# Side-chain swaps in a nanobody against a DUF2795 protein

The target was a DUF2795 domain-containing protein from Amycolatopsis.

Target sequence: MPAPDRSSLEQHLAETDYPCGRDELLRRAAAAGGGDAVLGTLGGLTEGDRYENFDAVWEAVSAKHIGGAP

Starting nanobody sequence: QVQLVESGGGLVQAGGSLRLSCAASGFTSSLKFMAWFRRAPGKEREFVAAIILIWGVTFYTDSVKGRFTISRDHAKNTVSLQMNSLRPEDTAVYYCAAKTQLGRFDRRELYDYWGQGTRVTVSA

Here is the predicted structure of the unmutated complex.
């Protein structure tokens, strides 16, 4: 499954209200039209974790090697 | 190779409640979303609610938020729509739909499988 780049993921989450958890990120990305790559990547996040902003989401995605970029 | 069967439709007074069920059979392990759409007389099918089966994340059209709840049961082959505080404008044929890909939840053309529909009539 190809990982989305940072810009694409951020765009799918542009209207997200932080702080939030995985389920809110999935809900927002699906509403923006995110496909298997975007939603699959976000679905790999730990359910109980909270993210203060997009940078925290990106770091978590990158730490799991799903996002692949910096 | 997936069949969807709706049940639970009927006649109910405004302000009342009704629970719809959709049973999926066949190759159900391929399904990623299940959803409810509805068609009012003279209108096209419109999105009502959806659920991502693996994570249980739910979506609703604005006009039903706070009144309708989509849920899955433990078997994960059945999805329900609890409809509370029903209004005459909720009158429609309700269709269960399912799709095998993640992505947009509100586009009827992206859903691969459809039930026959169950009629809901809400009287004033």
């Amino acid at each position: 499954m190809p990982a989305p780049d940072r810009s694409s993921l951020e765009q799918h989450l542009a209207e997200t209200d932080y702080p939030c958890g995985r389920d809110e990120l999935l809900r927002r990305a699906a509403a923006a039209g995110g496909g298997d790559a975007v939603l699959g990547t976000l679905g790999g996040l730990t359910e109980g974790d909270r993210y203060e902003n997009f940078d925290a989401v990106w770091e978590a995605v990158s730490a799991k090697h799903i996002g692949g970029a910096p | 190779q997936v069949q969807l069967v709706e049940s639970g439709g009927g006649l109910v007074q405004a302000g009342g409640s009704l629970r719809l069920s959709c049973a999926a059979s066949g190759f159900t392990s391929s399904l990623k979303f299940m959803a409810w759409f509805r068609r009012a007389p003279g209108k096209e099918r419109e999105f009502v609610a959806a659920i991502i089966l693996i994570w249980g994340v739910t979506f609703y059209t604005d006009s039903v938020k706070g009144r309708f709840t989509i849920s899955r049961d433990h078997a994960k082959n059945t999805v329900s729509l609890q409809m509370n505080s029903l209004r005459p404008e909720d009158t429609a044929v309700y269709y269960c739909a399912a799709k095998t890909q993640l992505g947009r939840f509100d586009r009827r053309e992206l859903y691969d499988y459809w039930g026959q529909g169950t009629r809901v009539t809400v009287s004033a």

Nothing was measured in a lab: every structure and every effect came from computational prediction.

## T58S

The swap T58S, in the nanobody's CDR2 loop, left predicted binding about the same, and the starting nanobody remained the best design so far. Both threonine and serine formed a backbone hydrogen bond with target R27. Serine lacks threonine's methyl group, which apparently contributed little here.

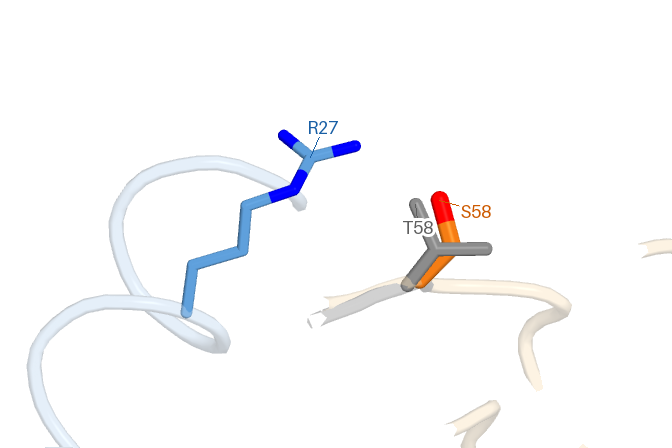
T58S beside target R27, with the old side chain in gray, the new one in orange and the target in blue. In every panel, a dashed line is a polar contact in that particular model; some don't hold up in repeat predictions, and the text doesn't count them.

## G103Q

G103Q, in CDR3, gave a poorer predicted binder than the starting design and was dropped. The backbone of binder G103 had formed a hydrogen bond with the backbone of target G34, whereas glutamine only grazed target G34 and G35. Having no side chain, glycine probably let the two loops approach closely enough to bond.

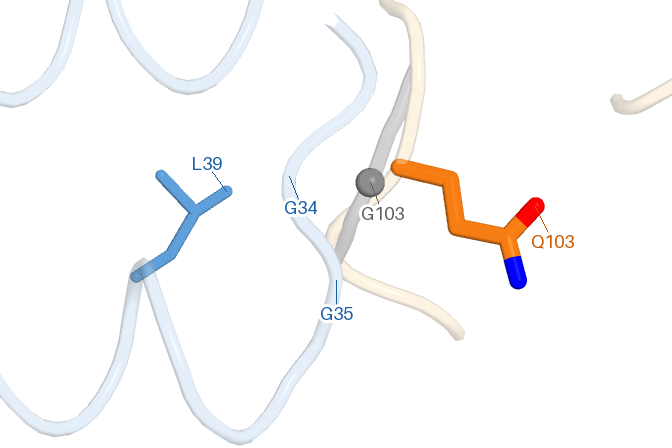
G103Q with target G34, G35 and L39.

## T58N

With T58N in CDR2, predicted binding was essentially unchanged, so threonine stayed. Asparagine preserved the backbone hydrogen bond to target R27, just as serine had. A bond made through the main chain can survive a change of side chain, which may explain why these small polar residues were interchangeable.

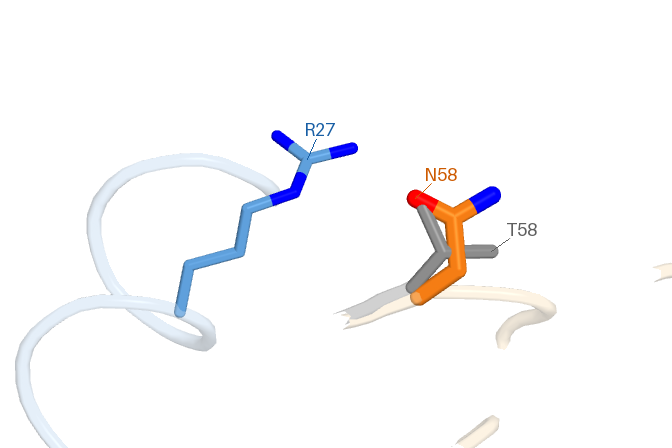
T58N shown with target R27.

## W55L

The CDR2 swap W55L was predicted to diminish binding sharply and was discarded. In the starting design, binder W55 lay against R22, L26, L39 and G43 in the target's helices. With leucine, the nanobody could not be placed reliably on the target. Leucine is also hydrophobic, but it was probably too small to cover the surface spanned by tryptophan's double ring.

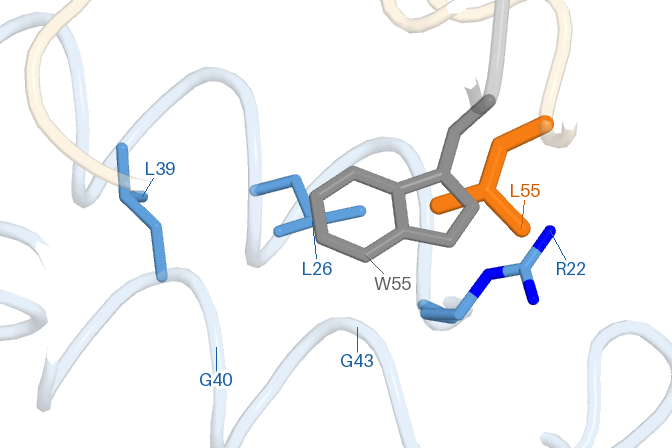
W55L among target R22, L26, L39, G40 and G43.

## L102E

The variant carrying L102E in CDR3 was a poorer predicted binder, so leucine was retained. Glutamate kept leucine's backbone hydrogen bond to target D36 and its contacts with target D36 and L39, and binder V57 gained a contact with target L26. However, the swap brought a negative charge close to that of D36, making repulsion the likely cost.

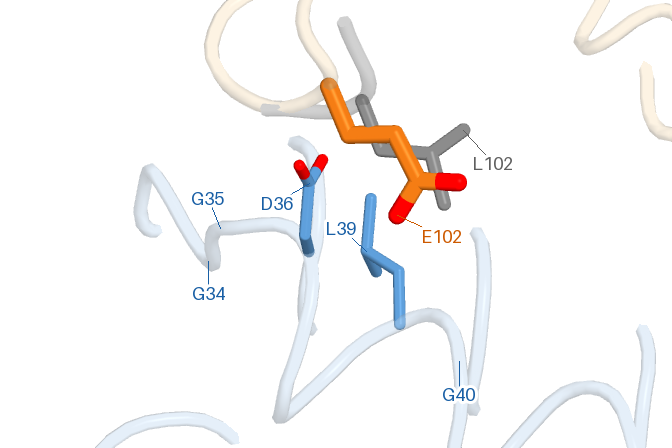
L102E with target G34, G35, D36, L39 and G40.

## W55E

W55E produced a far poorer predicted binder than the starting design and was set aside. Tryptophan's contacts with target R22, L26, L39 and G43 gave way to an uncertain binding arrangement. Glutamate might in principle pair with R22, but a charged group is an unlikely substitute for a broad ring lying against two leucines.

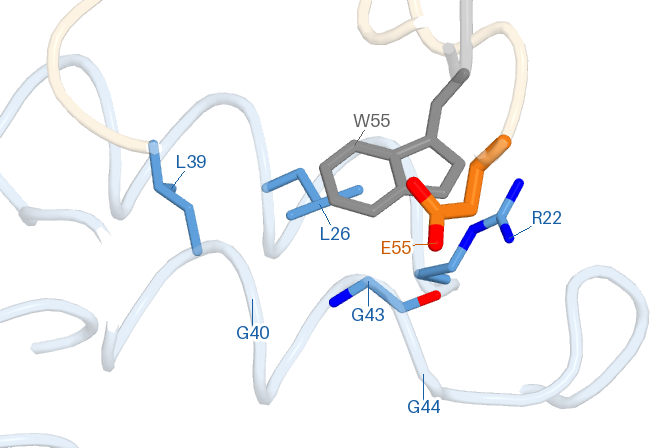
W55E among target R22, L26, L39, G40, G43 and G44.

## G103I

In CDR3, G103I was predicted to diminish binding, and glycine stayed. The modelled complex was too uncertain to show what became of the backbone hydrogen bond to target G34. Isoleucine branches right next to the main chain, so it may have crowded the target loop or restricted a bend that glycine allowed.

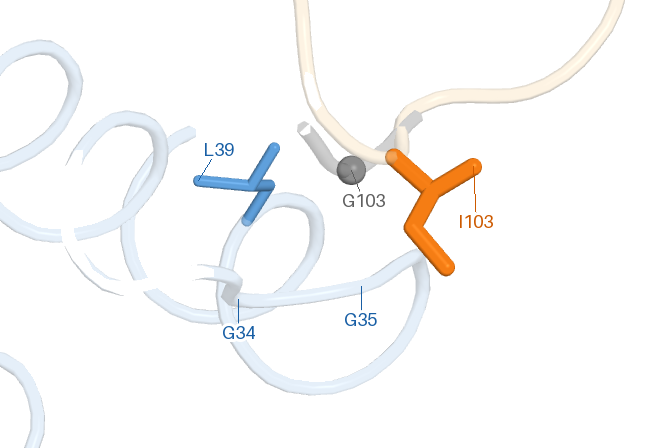
G103I beside target G34, G35 and L39.

## V57Y

V57Y, in CDR2, made the nanobody a much poorer predicted binder and was not kept. Binder V57 had rested against D23 and R27 on a target helix, while the tyrosine variant had no dependable position on the target. A site that accommodated a compact valine may have lacked room for an aromatic ring.

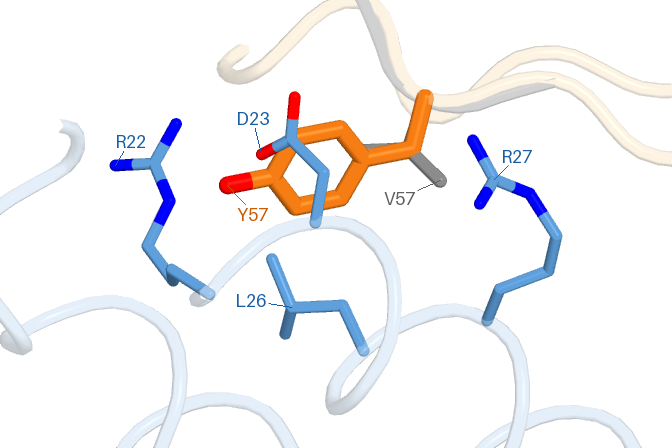
The V57Y variant laid onto the earlier design's pose, with target R22, D23, L26 and R27.

## V57K

The swap V57K was predicted to diminish binding greatly, leaving the starting nanobody as the best design so far. No trustworthy arrangement replaced valine's contacts with target D23 and R27. Lysine could be attracted to D23 but also repelled by R27. Like tyrosine, it is much longer than valine, so size was a plausible shared problem.

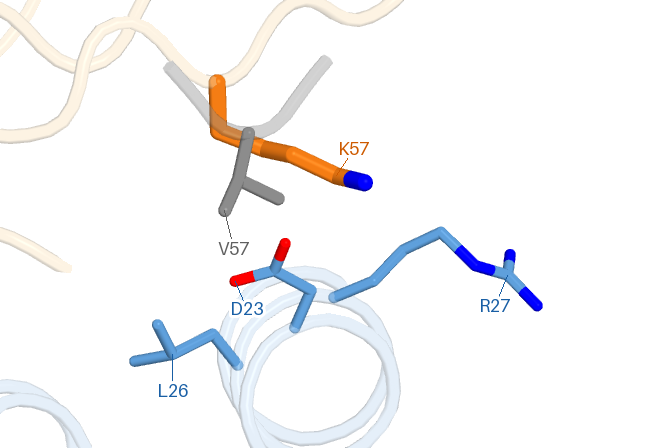
V57K with target D23, L26 and R27.

## F105L

F105L, in CDR3, yielded a poorer predicted binder and was dropped. The ring of binder F105 had covered target A30 and A31, but the leucine variant's placement was uncertain. Neighboring alanines offer a low, nonpolar patch of helix, which a flat ring probably covered better than a smaller, branched side chain.

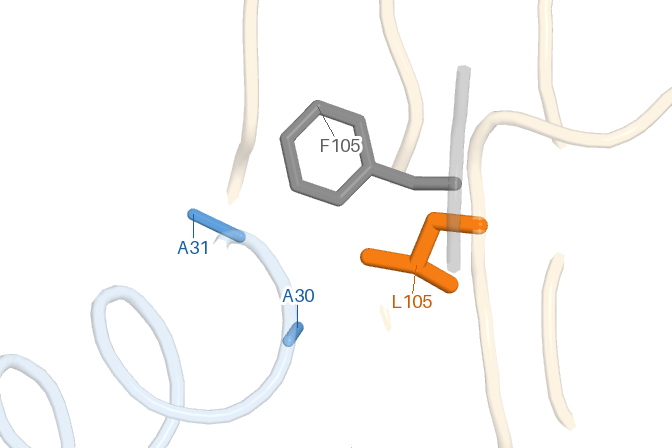
F105L beside target A30 and A31.

## Q101E

The CDR3 swap Q101E made no appreciable difference to predicted binding and was not carried forward. Glutamine and glutamate each only brushed target D36, and binder V57 picked up a contact with target L26. Compared with L102E, the added charge was less closely engaged with D36, which may be why it was tolerated.

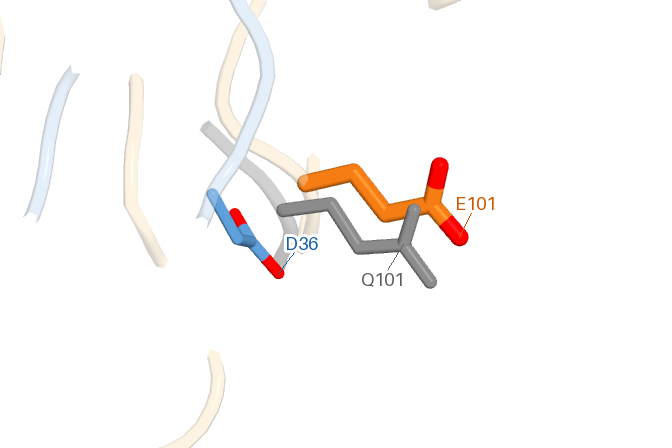
Q101E shown with target D36.

## F105I

F105I was predicted to diminish binding relative to the starting design, so phenylalanine remained. The ring's fit over target A30 and A31 was replaced by a complex too uncertain to interpret. Together with F105L, this suggested that hydrophobicity alone was insufficient and that the ring's size or flatness mattered.

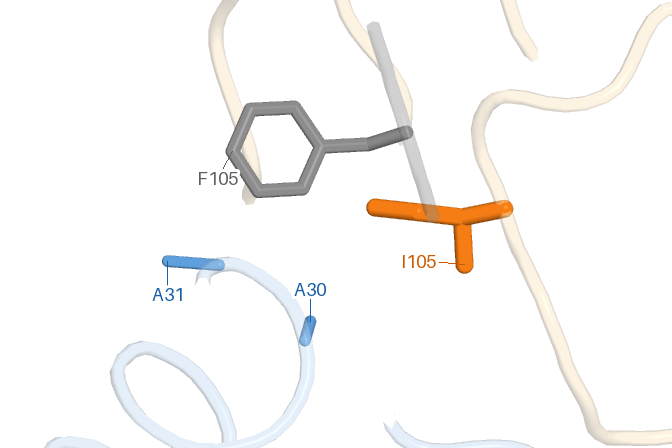
F105I with target A30 and A31.

## W55D

The W55D variant was a far poorer predicted binder and was discarded. It lacked the ring that had spanned target R22, L26, L39 and G43, and no reliable placement emerged. Leucine, glutamate and aspartate had all been very costly at this position, pointing to the loss of tryptophan's broad surface as the common cause.

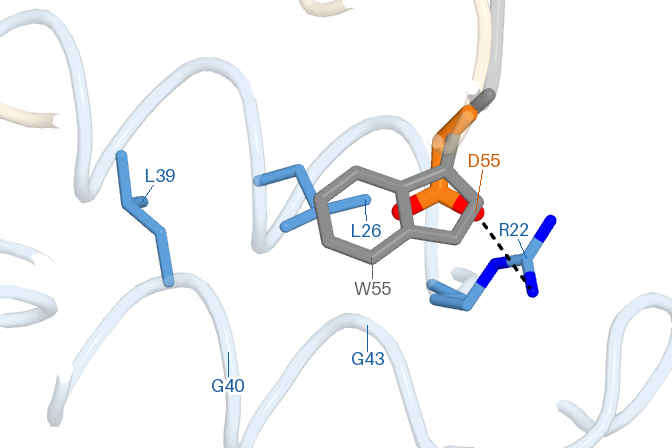
W55D among target R22, L26, L39, G40 and G43.

## G103A

G103A was predicted to diminish binding, and the starting design was again retained. Alanine made only glancing contact with target G34 and L39, and glycine's backbone hydrogen bond to G34 disappeared. Since a single methyl group was unfavorable, as glutamine and isoleucine had been, the position seemed to need glycine's tiny size or its backbone freedom.

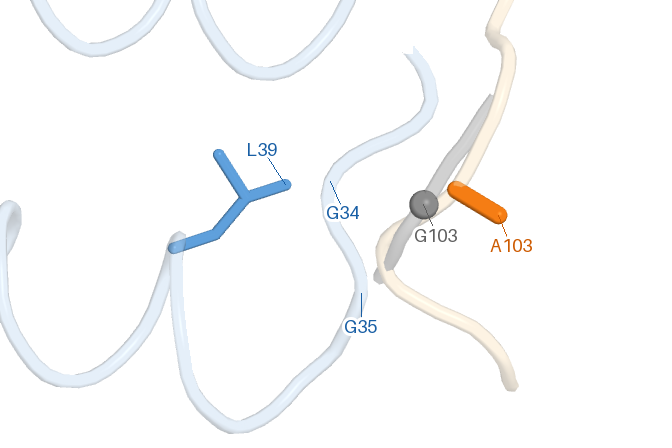
G103A beside target G34, G35 and L39.

## F33Y

F33Y, in CDR1, gave a better predicted binder, which became the best design so far. Binder F33 had made no consistent contact with the target, whereas tyrosine lightly touched target A30 and L39. Binder V57 also gained a contact with target L26, although that had appeared with L102E and Q101E without benefit. Tyrosine's hydroxyl group may have helped by extending the side chain's reach, but such light contacts were only a partial explanation.

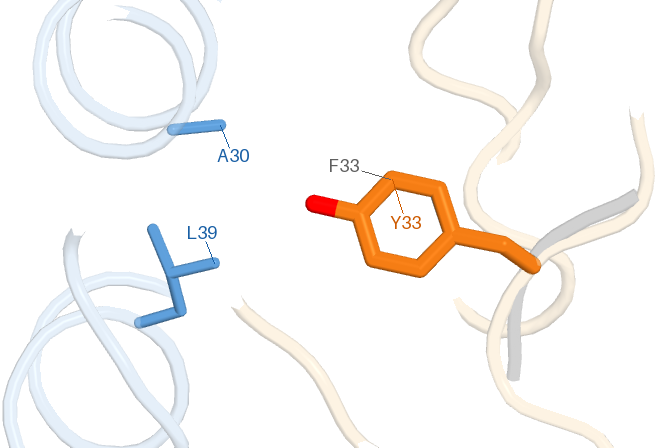
F33Y with target A30 and L39.

## V57L

Added to the F33Y design, the CDR2 swap V57L was predicted to diminish binding, so valine was kept. Leucine met the same target residues as valine, namely D23, L26 and R27, so the contacts did not explain the decline. The result was nevertheless consistent with the preference for a compact side chain suggested by V57Y and V57K.

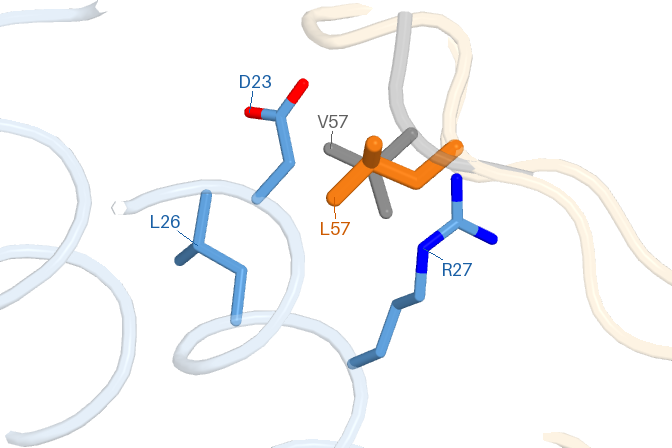
V57L beside target D23, L26 and R27.

## F59I

F59I, in CDR2, was predicted to boost binding greatly over the F33Y design and was kept. Binder F59 had leaned on target R27 and A30. Isoleucine retained only the R27 contact, and binder V57 lost its contact with target L26. These losses did not account for the gain. One untested possibility was that the smaller side chain let the surrounding interface settle more comfortably.

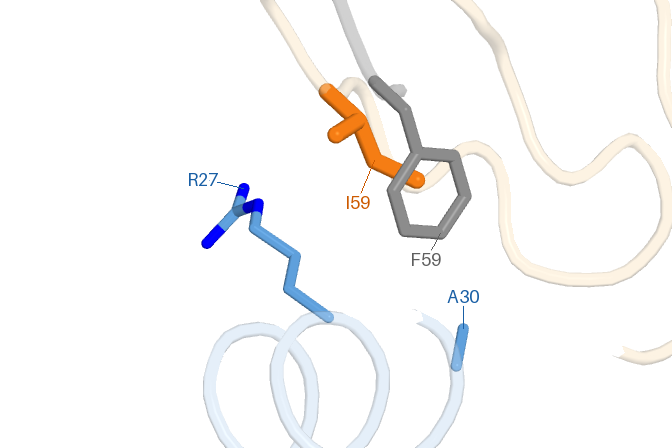
F59I with target R27 and A30.

## F33Y+F59I

The best design overall carried F33Y+F59I. It was a far better predicted binder than the starting nanobody, and its interface was modelled with confidence.

Final nanobody sequence: QVQLVESGGGLVQAGGSLRLSCAASGFTSSLKYMAWFRRAPGKEREFVAAIILIWGVTIYTDSVKGRFTISRDHAKNTVSLQMNSLRPEDTAVYYCAAKTQLGRFDRRELYDYWGQGTRVTVSA

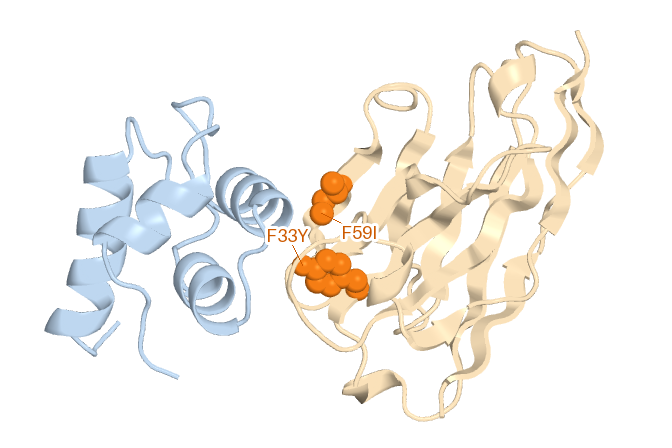
The whole final complex, with the target in pale blue, the nanobody in pale orange and the side chains changed by F33Y+F59I as orange spheres.

## What this target wants from a binder

CDR2 and CDR3 carried the final modelled interface. In CDR2, the predictions favored a broad tryptophan at binder position 55, lying across target R22, L26, L39, G40 and G43, and a compact valine at 57, against target D23 and R27. Binder position 58 formed a backbone hydrogen bond with target R27 and accepted threonine, serine or asparagine. Isoleucine was strongly preferred to phenylalanine at binder position 59, also against R27, though it was tried only alongside the favored CDR1 tyrosine at 33.

In CDR3, the predictions favored an uncharged leucine at binder position 102, against target G35, D36 and L39, and glycine at 103 for the backbone hydrogen bond to target G34. They also favored an aromatic ring at binder position 105, over target A30 and A31. Binder R104 contacted target G33 but was never varied, so its preferences remained unknown.

The predictions argued most strongly against shrinking binder W55 or putting tyrosine or lysine at 57. Other swaps to avoid in the binder were leucine at 57, a negative charge at 102 beside target D36, an added side chain at 103, and a branched aliphatic residue in place of the ring at 105.